# Shaping a nanobody against a DUF3303 protein

The target is a DUF3303 domain-containing protein from Alphaproteobacteria.

Target sequence: MNVFFHGTISAGFEVLKTRIEDHMAGEMGKWVSEYRLADLGDGEVMCAMNVTDMESFGSLISSPEEAQWDIDNGAKYKSYMMEEMQDG

Starting nanobody, numbered sequentially rather than by an antibody scheme: DVQLVESGGGSVQAGGSLRLSCAASGKLDGNYVVGWFRQAPGKEREGVAAGIVLFGGFYYADSVKGRFTVSLDNAENTVYLQMNSLKPEDTALYYCAAWDSGDGYNFDEGNADYWGQGTQVTVSS

Predicted starting complex, target first:
């Protein structure tokens, strides 16, 4: 896992879950090899992803369709890069 | 709080090139979306390109895809728009914009938190 999202979605966890499942069946599945989605309650969510093509992933999530979906569903999040810790 | 200042606009003949710069007063956090918008006289402002800084990939409007390229210079805190094969229809006031990716943005309407003052690009036939 190398990308992490933390945020809220006004439309609710199940709406987000369905959207991610649809994306993984489509273009996103080419650039994301696995993900884990967590419901923290009250619209708060976390998602970890293993992104294998960062530029293509970035272009997808920056698209007008994704931006409008976030507005329409009240999705707000912070993004983080993750690096697996190395044994010393 | 980020202040944005565009530069590099000017007049060129069709087929020419220009490079626009957008200098940011503070470091562009990886969670910002940065983008370029343009507005021609009598038309609505439209998105040209945008991307989340952290990921390095940019979305381009169909009308500019393959001709325009966005790049970032983290050392200079500057966003560039390289415009090649310019056409008269590219004539517009060009704006740099930034906002937190977690706040949502509208590529077509431009609901950005921070805007520059704009730089004019004029392409003559």
């Amino acid at each position: 896992m190398n990308v992490f999202f933390h945020g809220t979605i006004s439309a609710g966890f199940e709406v987000l879950k369905t959207r991610i499942e649809d994306h993984m069946a489509g273009e996103m599945g080419k650039w994301v090899s696995e993900y884990r989605l967590a419901d923290l309650g009250d619209g708060e969510v976390m998602c970890a992803m293993n992104v294998t093509d960062m530029e293509s992933f970035g272009s997808l999530i920056s698209s007008p369709e994704e931006a409008q979906w976030d507005i329409d569903n009240g999705a707000k999040y912070k993004s983080y890069m993750m690096e697996e810790m190395q044994d010393g | 709080d980020v202040q944005l200042v565009e530069s590099g606009g000017g007049s060129v003949q069709a087929g020419g090139s220009l490079r626009l710069s957008c200098a940011a007063s503070g470091k562009l956090d990886g969670n910002y979306v940065v983008g370029w918008f343009r507005q021609a006289p009598g038309k609505e402002r439209e998105g040209v390109a945008a991307g989340i800084v952290l990921f390095g990939g940019f979305y381009y409007a169909d009308s500019v895809k393959g001709r325009f390229t966005v790049s970032l210079d983290n050392a200079e805190n500057t966003v560039y728009l390289q415009m090649n094969s310019l056409k008269p229809e590219d004539t517009a006031l060009y704006y740099c914009a930034a906002w937190d990716s977690g706040d949502g943005y509208n590529f077509d309407e431009g609901n950005a938190d921070y805007w520059g003052q704009g730089t004019q690009v004029t392409v003559s036939s």

All structures and binding outcomes here are computational predictions, and none has been measured.

## The target strand and the neighboring hydrophobic patch

Variant 1 combines Leu54→Ile in CDR2 with Gly104→Tyr in CDR3 and is predicted to strengthen binding greatly. Ile54 lies against the same target strand residues as the leucine: Ser79, Tyr80 and Met81. Tyr104 grazes target Ile71, where glycine has no stable contact. Elsewhere in the binder, Asp103 gains a hydrogen bond to the backbone of target Tyr77, and Asp108 meets target Pro64. CDR3 may be settling into a better position, although neither mutation can be credited alone. This variant becomes the incumbent, the best design so far and the parent of the next.

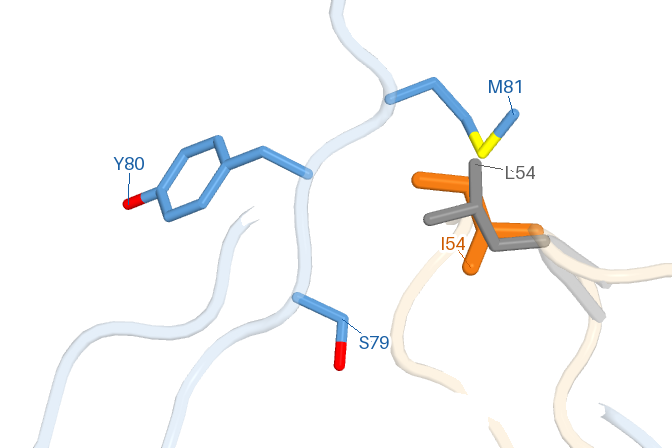
Leu54→Ile beside target Ser79, Tyr80 and Met81, with the old side chain gray, the new one orange and target residues blue. In every panel, a dashed line is a polar contact in that particular model; the text counts only contacts that most of the models share.

Variant 2, with Asn31→Tyr and Phe55→Tyr, is expected to reduce affinity sharply. In CDR1, Asn31 hydrogen-bonds to the backbone of target Ser79, which Tyr31 only brushes. Binder Asp103 also loses its bond to the strand. Tyr55 stays in the hydrophobic patch around target Val3, Met54, Phe57, Ile61 and Met81, and adds a hydrogen bond to target Ser79. The lost bonds to the strand backbone are therefore the more plausible cost.

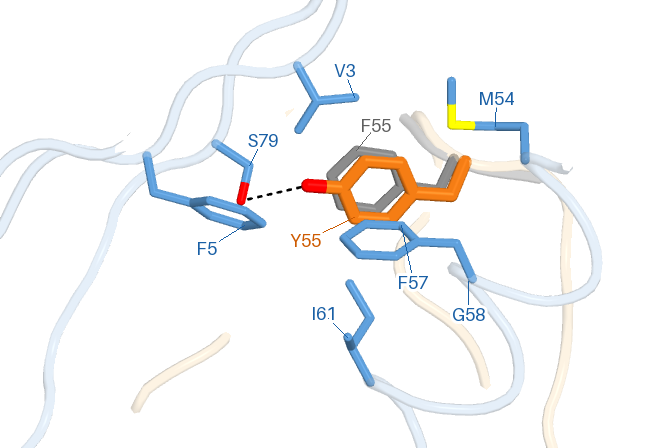
Phe55→Tyr among target Val3, Phe5, Met54, Phe57, Ile61 and Ser79.

## CDR2 along the target helix

Variant 3 carries Tyr59→Asn and Asp108→Asn and is predicted to be harmful. Tyr59 rests on target Ser62, Ser63 and Pro64, whereas the smaller Asn59 forms hydrogen bonds with target Ser59 and Ser62. Meanwhile, Asn108 lets go of target Pro64, and binder Ile52 and Asp103 lose their hydrogen bonds. New polar contacts apparently do not repay the loss of a ring and of existing bonds.

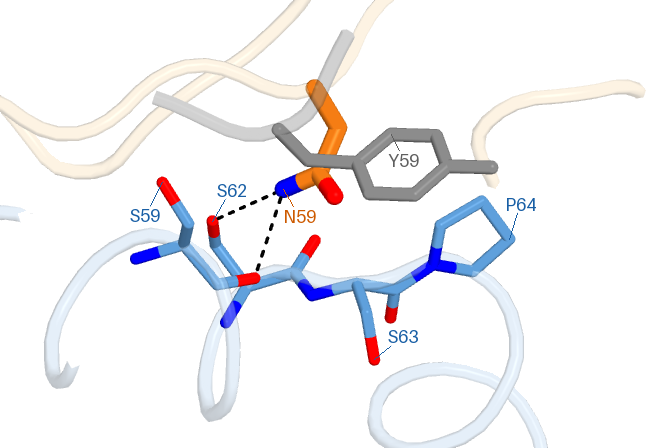
Tyr59→Asn with target Ser59, Ser62, Ser63 and Pro64.

With Phe55→Trp and Phe58→Tyr, variant 4 is much less likely to bind, by the model. Trp55 keeps the phenylalanine's partners and adds target Gly58, while Tyr58 preserves a backbone hydrogen bond to target Ser59. In CDR3, Tyr104 gains packing and Asp108 loses it. These contacts do not explain so large a decline.

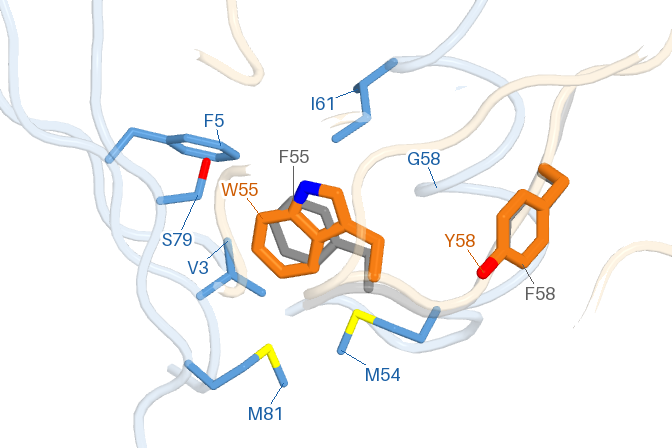
Phe55→Trp and Phe58→Tyr with target Val3, Phe5, Met54, Ile61 and Met81.

Gly57→Asn and Tyr59→Thr, in variant 5, are predicted to weaken binding severely. The model cannot place this nanobody reliably, so only the old contacts offer clues. Binder Gly57 skims target Glu55, Gly58, Ser59 and Ser62, perhaps leaving no room for a side chain. Threonine also removes the ring that covers target Pro64.

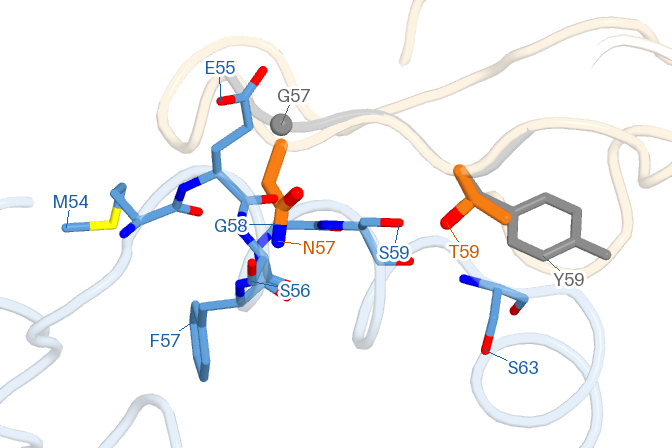
Gly57→Asn and Tyr59→Thr, overlaid on the earlier design's pose, near target Glu55, Gly58, Ser59 and Ser63.

## Around target Ser62 and Ala67

Variant 6 introduces Gly51→Ser, Tyr105→Arg and Phe107→Asn, and a large loss of affinity is expected. No dependable complex emerges. In the incumbent, Tyr105 hydrogen-bonds to the backbone of target Ser62 and leans on target Ala67, Phe107 covers target Pro64, and Gly51 just reaches target Ser62. Exchanging both rings for polar groups plausibly strips this surface of its packing.

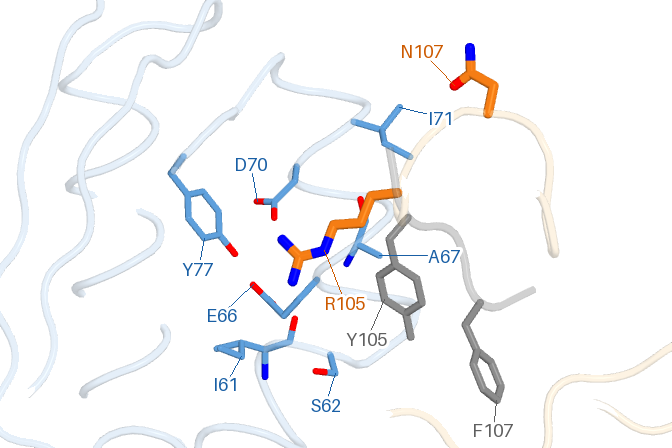
Tyr105→Arg and Phe107→Asn, overlaid on the earlier design's pose, near target Ser62, Glu66, Ala67 and Asp70.

Variant 7 pairs Asn31→Phe with Tyr105→Val and is predicted to be very harmful. Its placement on the target is again uncertain. Both original side chains hydrogen-bond to the target backbone, at Ser79 and Ser62 respectively. Neither replacement can do so, which may leave CDR1 and CDR3 without their anchors.

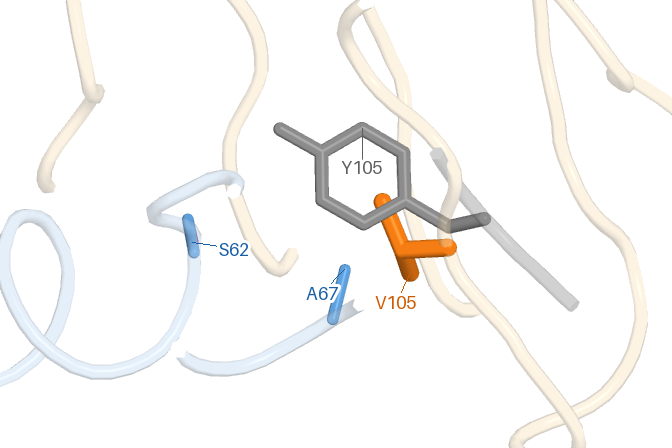
Tyr105→Val beside target Ser62 and Ala67.

## The hydrophobic patch and target Ser79

Variant 8, carrying Phe55→Tyr and Glu109→Ser, is expected to enhance affinity. Tyr55 gives up target Phe5 and Ile61 but keeps the rest of the patch, adds target Gly58 and hydrogen-bonds to target Ser79. Tyrosine seems suited to a nonpolar site with a polar partner at its edge. Binder position 109 has no lasting contact before or after, yet CDR3 rearranges: Gly102 bonds through its backbone to target Lys76, and Tyr104 settles on target Asp70 and Ile71, while Asp103 and Asp108 lose contacts.

Either mutation could drive the gain, and both pass into the new incumbent. Since variant 2 also contains Tyr55, its decline now points more clearly to Asn31→Tyr.

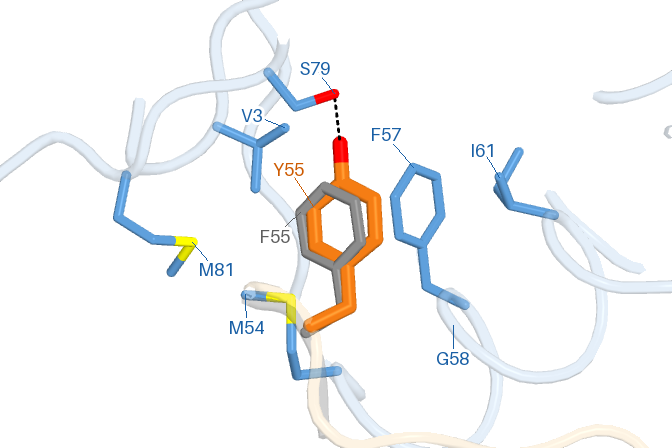
Phe55→Tyr among target Val3, Met54, Phe57, Gly58, Ser79 and Met81.

## CDR2 and CDR3 across the helical face

In variant 9, Gly57→Leu, Phe58→Leu and Tyr105→Phe are predicted to weaken binding greatly. The model finds no convincing arrangement. Phe105 keeps the ring but lacks the hydroxyl for bonding to target Ser62, and Leu57 may crowd the helix. With binder position 58 changing too, the value of the hydroxyl alone stays unknown.

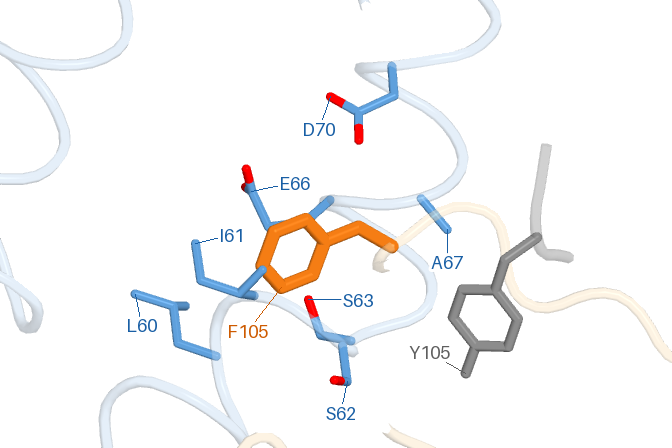
Tyr105→Phe, overlaid on the earlier design's pose, near target Ile61, Ser62, Ser63 and Ala67.

Tyr104→Asp and Tyr105→Asp make variant 10 far less likely to bind, by the model, and leave its position unresolved. The incumbent's Tyr104 spans target Asp70, Ile71, Gly74 and Lys76 and bonds to the backbone of target Ala75, while its Tyr105 holds target Ser62 and Ala67. Short aspartates probably cannot cover this area, and target Glu66 and Asp70 may repel them.

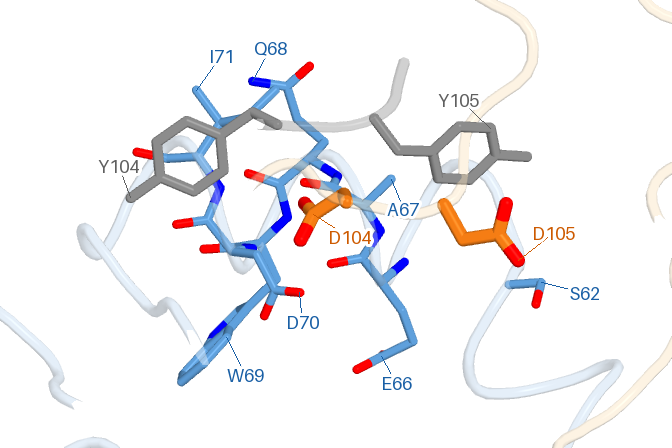
Tyr104→Asp and Tyr105→Asp, overlaid on the earlier design's pose, near target Ser62, Glu66, Ala67, Asp70 and Ile71.

Variant 11 has Tyr55→Ile and Phe107→Leu and is expected to reduce affinity. Leu107 still meets target Pro64. Ile55, however, reaches only target Met54, Ile61 and Ser79, forming no hydrogen bond, and binder Ile52 loses its bond to target Ser62. Hydrophobicity alone seems insufficient in the patch, where a ring reaches further.

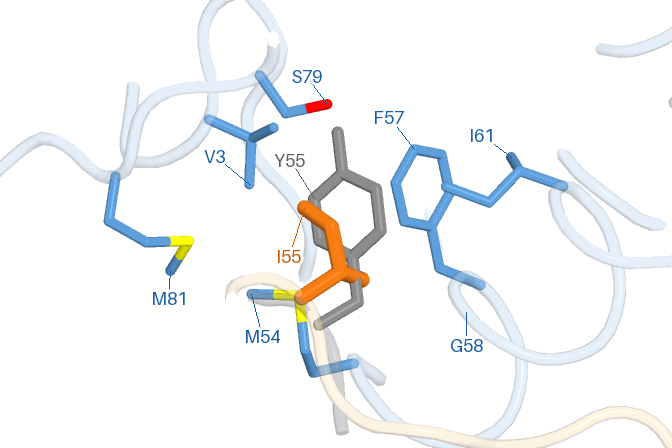
Tyr55→Ile among target Val3, Met54, Phe57, Ile61, Ser79 and Met81.

For variant 12, with Gly57→Gln, Gly102→Ser and Asp108→Thr, much weaker binding is predicted. There is no trustworthy complex to inspect. In the incumbent, Gly57 lies close to the helix, Gly102 bonds to target Lys76, and Asp108 only grazes target Pro64. Glycine permits close approach and unusual backbone angles, so losing either one could distort a loop.

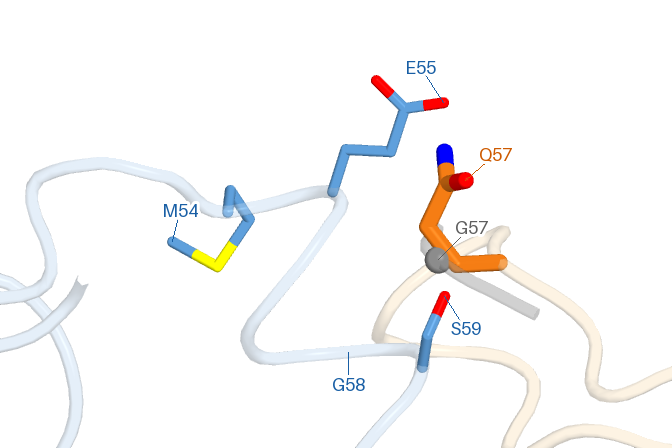
Gly57→Gln beside target Met54, Glu55, Gly58 and Ser59.

Variant 13 joins Phe58→Tyr to Tyr105→Thr and is predicted to be strongly harmful. Tyr58 retains the backbone bond to target Ser59, but Thr105 leaves target Ser62 and Ala67 for Ile71. Binder Asn31, Gly102 and Tyr104 also lose contacts. Losing the tyrosine anchor is a likely cause, though Tyr58 also appears in variant 4 and may contribute.

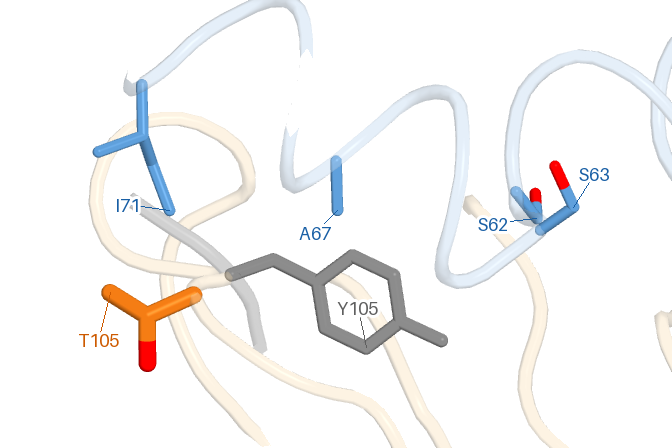
Tyr105→Thr with target Ser62, Ser63, Ala67 and Ile71.

## Target Pro64 and the preceding helix

Variant 14 brings Gly30→Ser, Tyr32→Ser and Phe107→Trp, which together are predicted to be helpful. Neither CDR1 position has a persistent target contact before or after, and Trp107 sits on target Pro64 just as phenylalanine does. A broader ring may cover the proline better, or the serines may act through loop shape; the contacts do not settle the matter. All three mutations enter the incumbent.

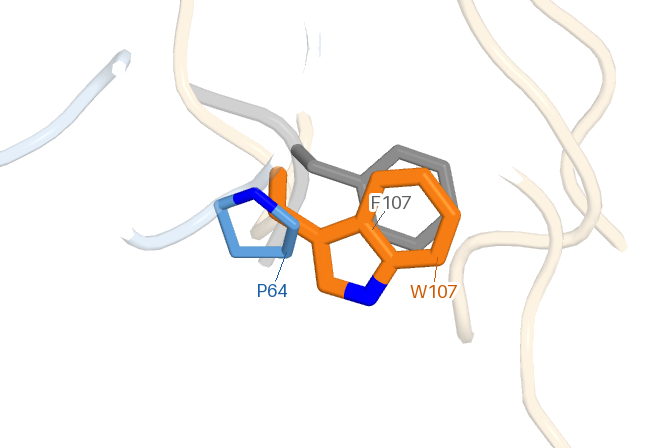
Phe107→Trp beside target Pro64.

Variant 15, with Tyr55→Phe, Gly57→Glu and Tyr105→Gly, is expected to reduce affinity drastically. The model settles on no reliable binding mode. Phe55 is accommodated in earlier incumbents, so suspicion falls mainly on the other mutations. Glu57 puts bulk and negative charge near target Glu55, and Gly105 removes the side chain that holds target Ser62 and Ala67.

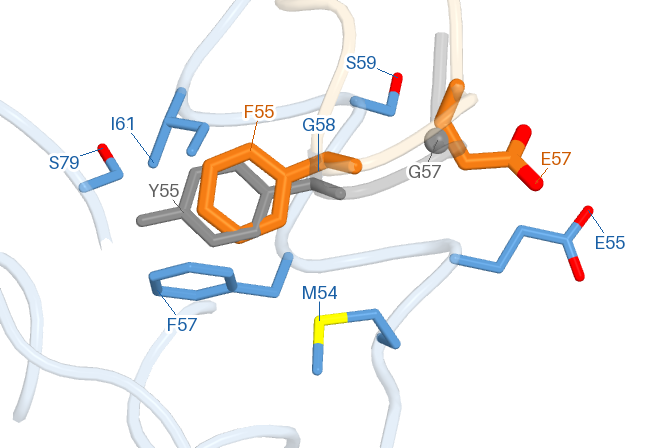
Tyr55→Phe and Gly57→Glu with target Met54, Glu55, Gly58, Ser59 and Ser79.

## From target Asp70 to Lys76

Tyr59→Gln and Tyr104→Gln leave variant 16 much less likely to bind, by the model. Gln59 keeps the tyrosine's neighbors. Gln104 bonds to the backbones of target Asp70 and Ala75, but its packing shrinks to target Ile71 and Lys76, and binder Gly102 loses its hydrogen bond. As in variant 3, a flat ring appears to be worth more than extra polar contacts.

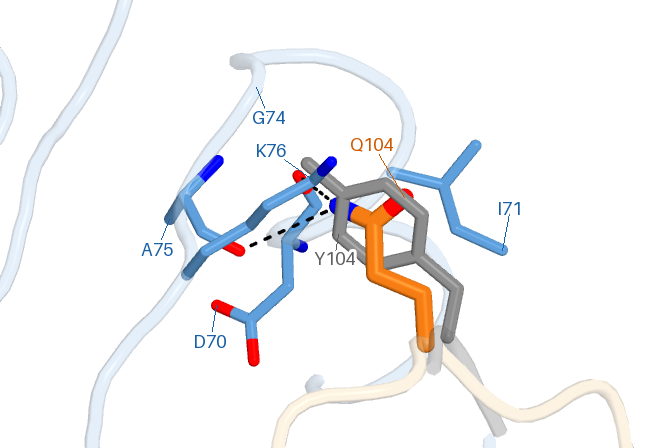
Tyr104→Gln with target Asp70, Ile71, Gly74, Ala75 and Lys76.

Variant 17 carries Tyr104→Leu and Tyr105→Met and is predicted to weaken binding. Leu104 keeps target Asp70, Ile71 and Lys76, and Met105 keeps target Ser62, but the hydrogen bonds of both tyrosines disappear. So do those of binder Ile52 and Gly102, although Trp107 gains one to the backbone of target Ser62. The decline is milder than with aspartates at these positions, perhaps because nonpolar side chains preserve some packing.

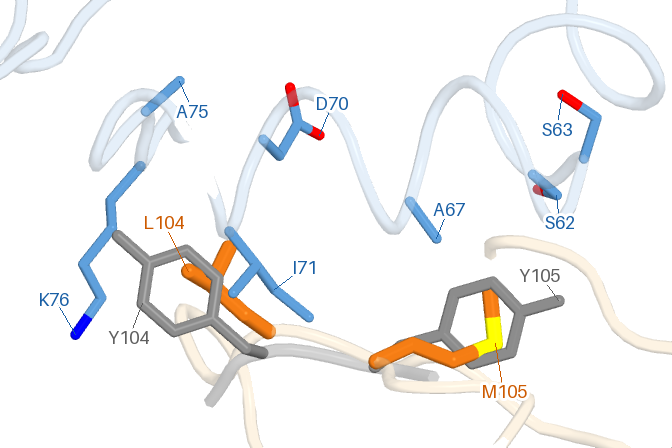
Tyr104→Leu and Tyr105→Met with target Ser62, Ala67, Asp70, Ile71 and Lys76.

## The hydrophobic patch and target Ile71

In variant 18, Tyr55→Gly and Asn106→Ser are expected to reduce affinity. Gly55 vacates the patch, keeping only a faint contact with target Met54, and binder Ile52 parts from target Ile61. Asn106 rests against target Ile71, whereas Ser106 merely skims it and target Ala67. Both smaller residues probably leave useful surface uncovered.

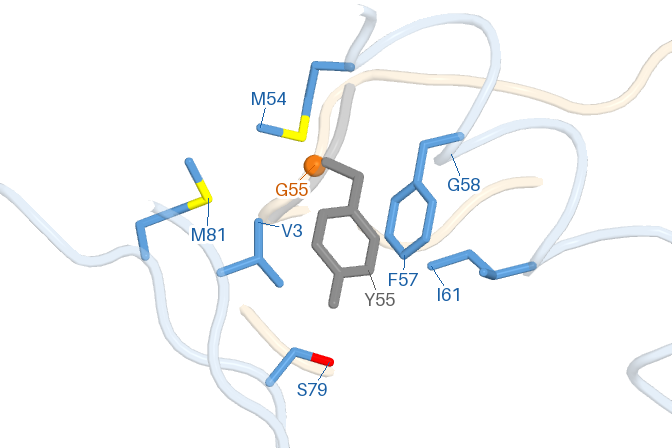
Tyr55→Gly among target Val3, Met54, Phe57, Ile61, Ser79 and Met81.

## The whole interface

The best design overall is variant 14, which is predicted to bind far more strongly than the starting nanobody. It carries Gly30→Ser, Tyr32→Ser, Leu54→Ile, Phe55→Tyr, Gly104→Tyr, Phe107→Trp and Glu109→Ser, and its interface is modelled with confidence.

Final sequence: DVQLVESGGGSVQAGGSLRLSCAASGKLDSNSVVGWFRQAPGKEREGVAAGIVIYGGFYYADSVKGRFTVSLDNAENTVYLQMNSLKPEDTALYYCAAWDSGDYYNWDSGNADYWGQGTQVTVSS

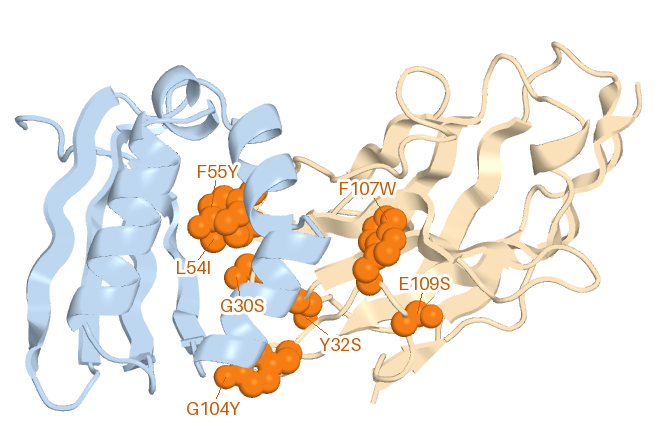
The final complex, with the target pale blue, the binder pale orange and side chains that differ from the start as orange spheres.

The predictions favor a binder that lays aromatic rings across this target and secures them with hydrogen bonds. Binder position 55 suits a tyrosine, which fills the hydrophobic patch and bonds to target Ser79. Tyr104 covers the target from Asp70 to Lys76, Tyr105 holds target Ser62 and Ala67, and Tyr59 and Trp107 share target Pro64.

Around these rings, the favored binder keeps Asn31 and Ile54 against the target strand and Asn106 against target Ile71. The backbones of binder Ile52, Phe58 and Gly102 supply further hydrogen bonds, and position 57 remains glycine beside the helix.

The predictions disfavor any tested side chain at binder position 57, bulky rings at 31, and polar nonaromatic residues in place of the interface tyrosines, notably aspartates near target Asp70. Variants with tryptophan, isoleucine or glycine at 55 also fall behind, as does every variant that replaces Tyr105. Because mutations always arrive in groups, these preferences are inferences, best supported where the pattern recurs, at Gly57 and Tyr105.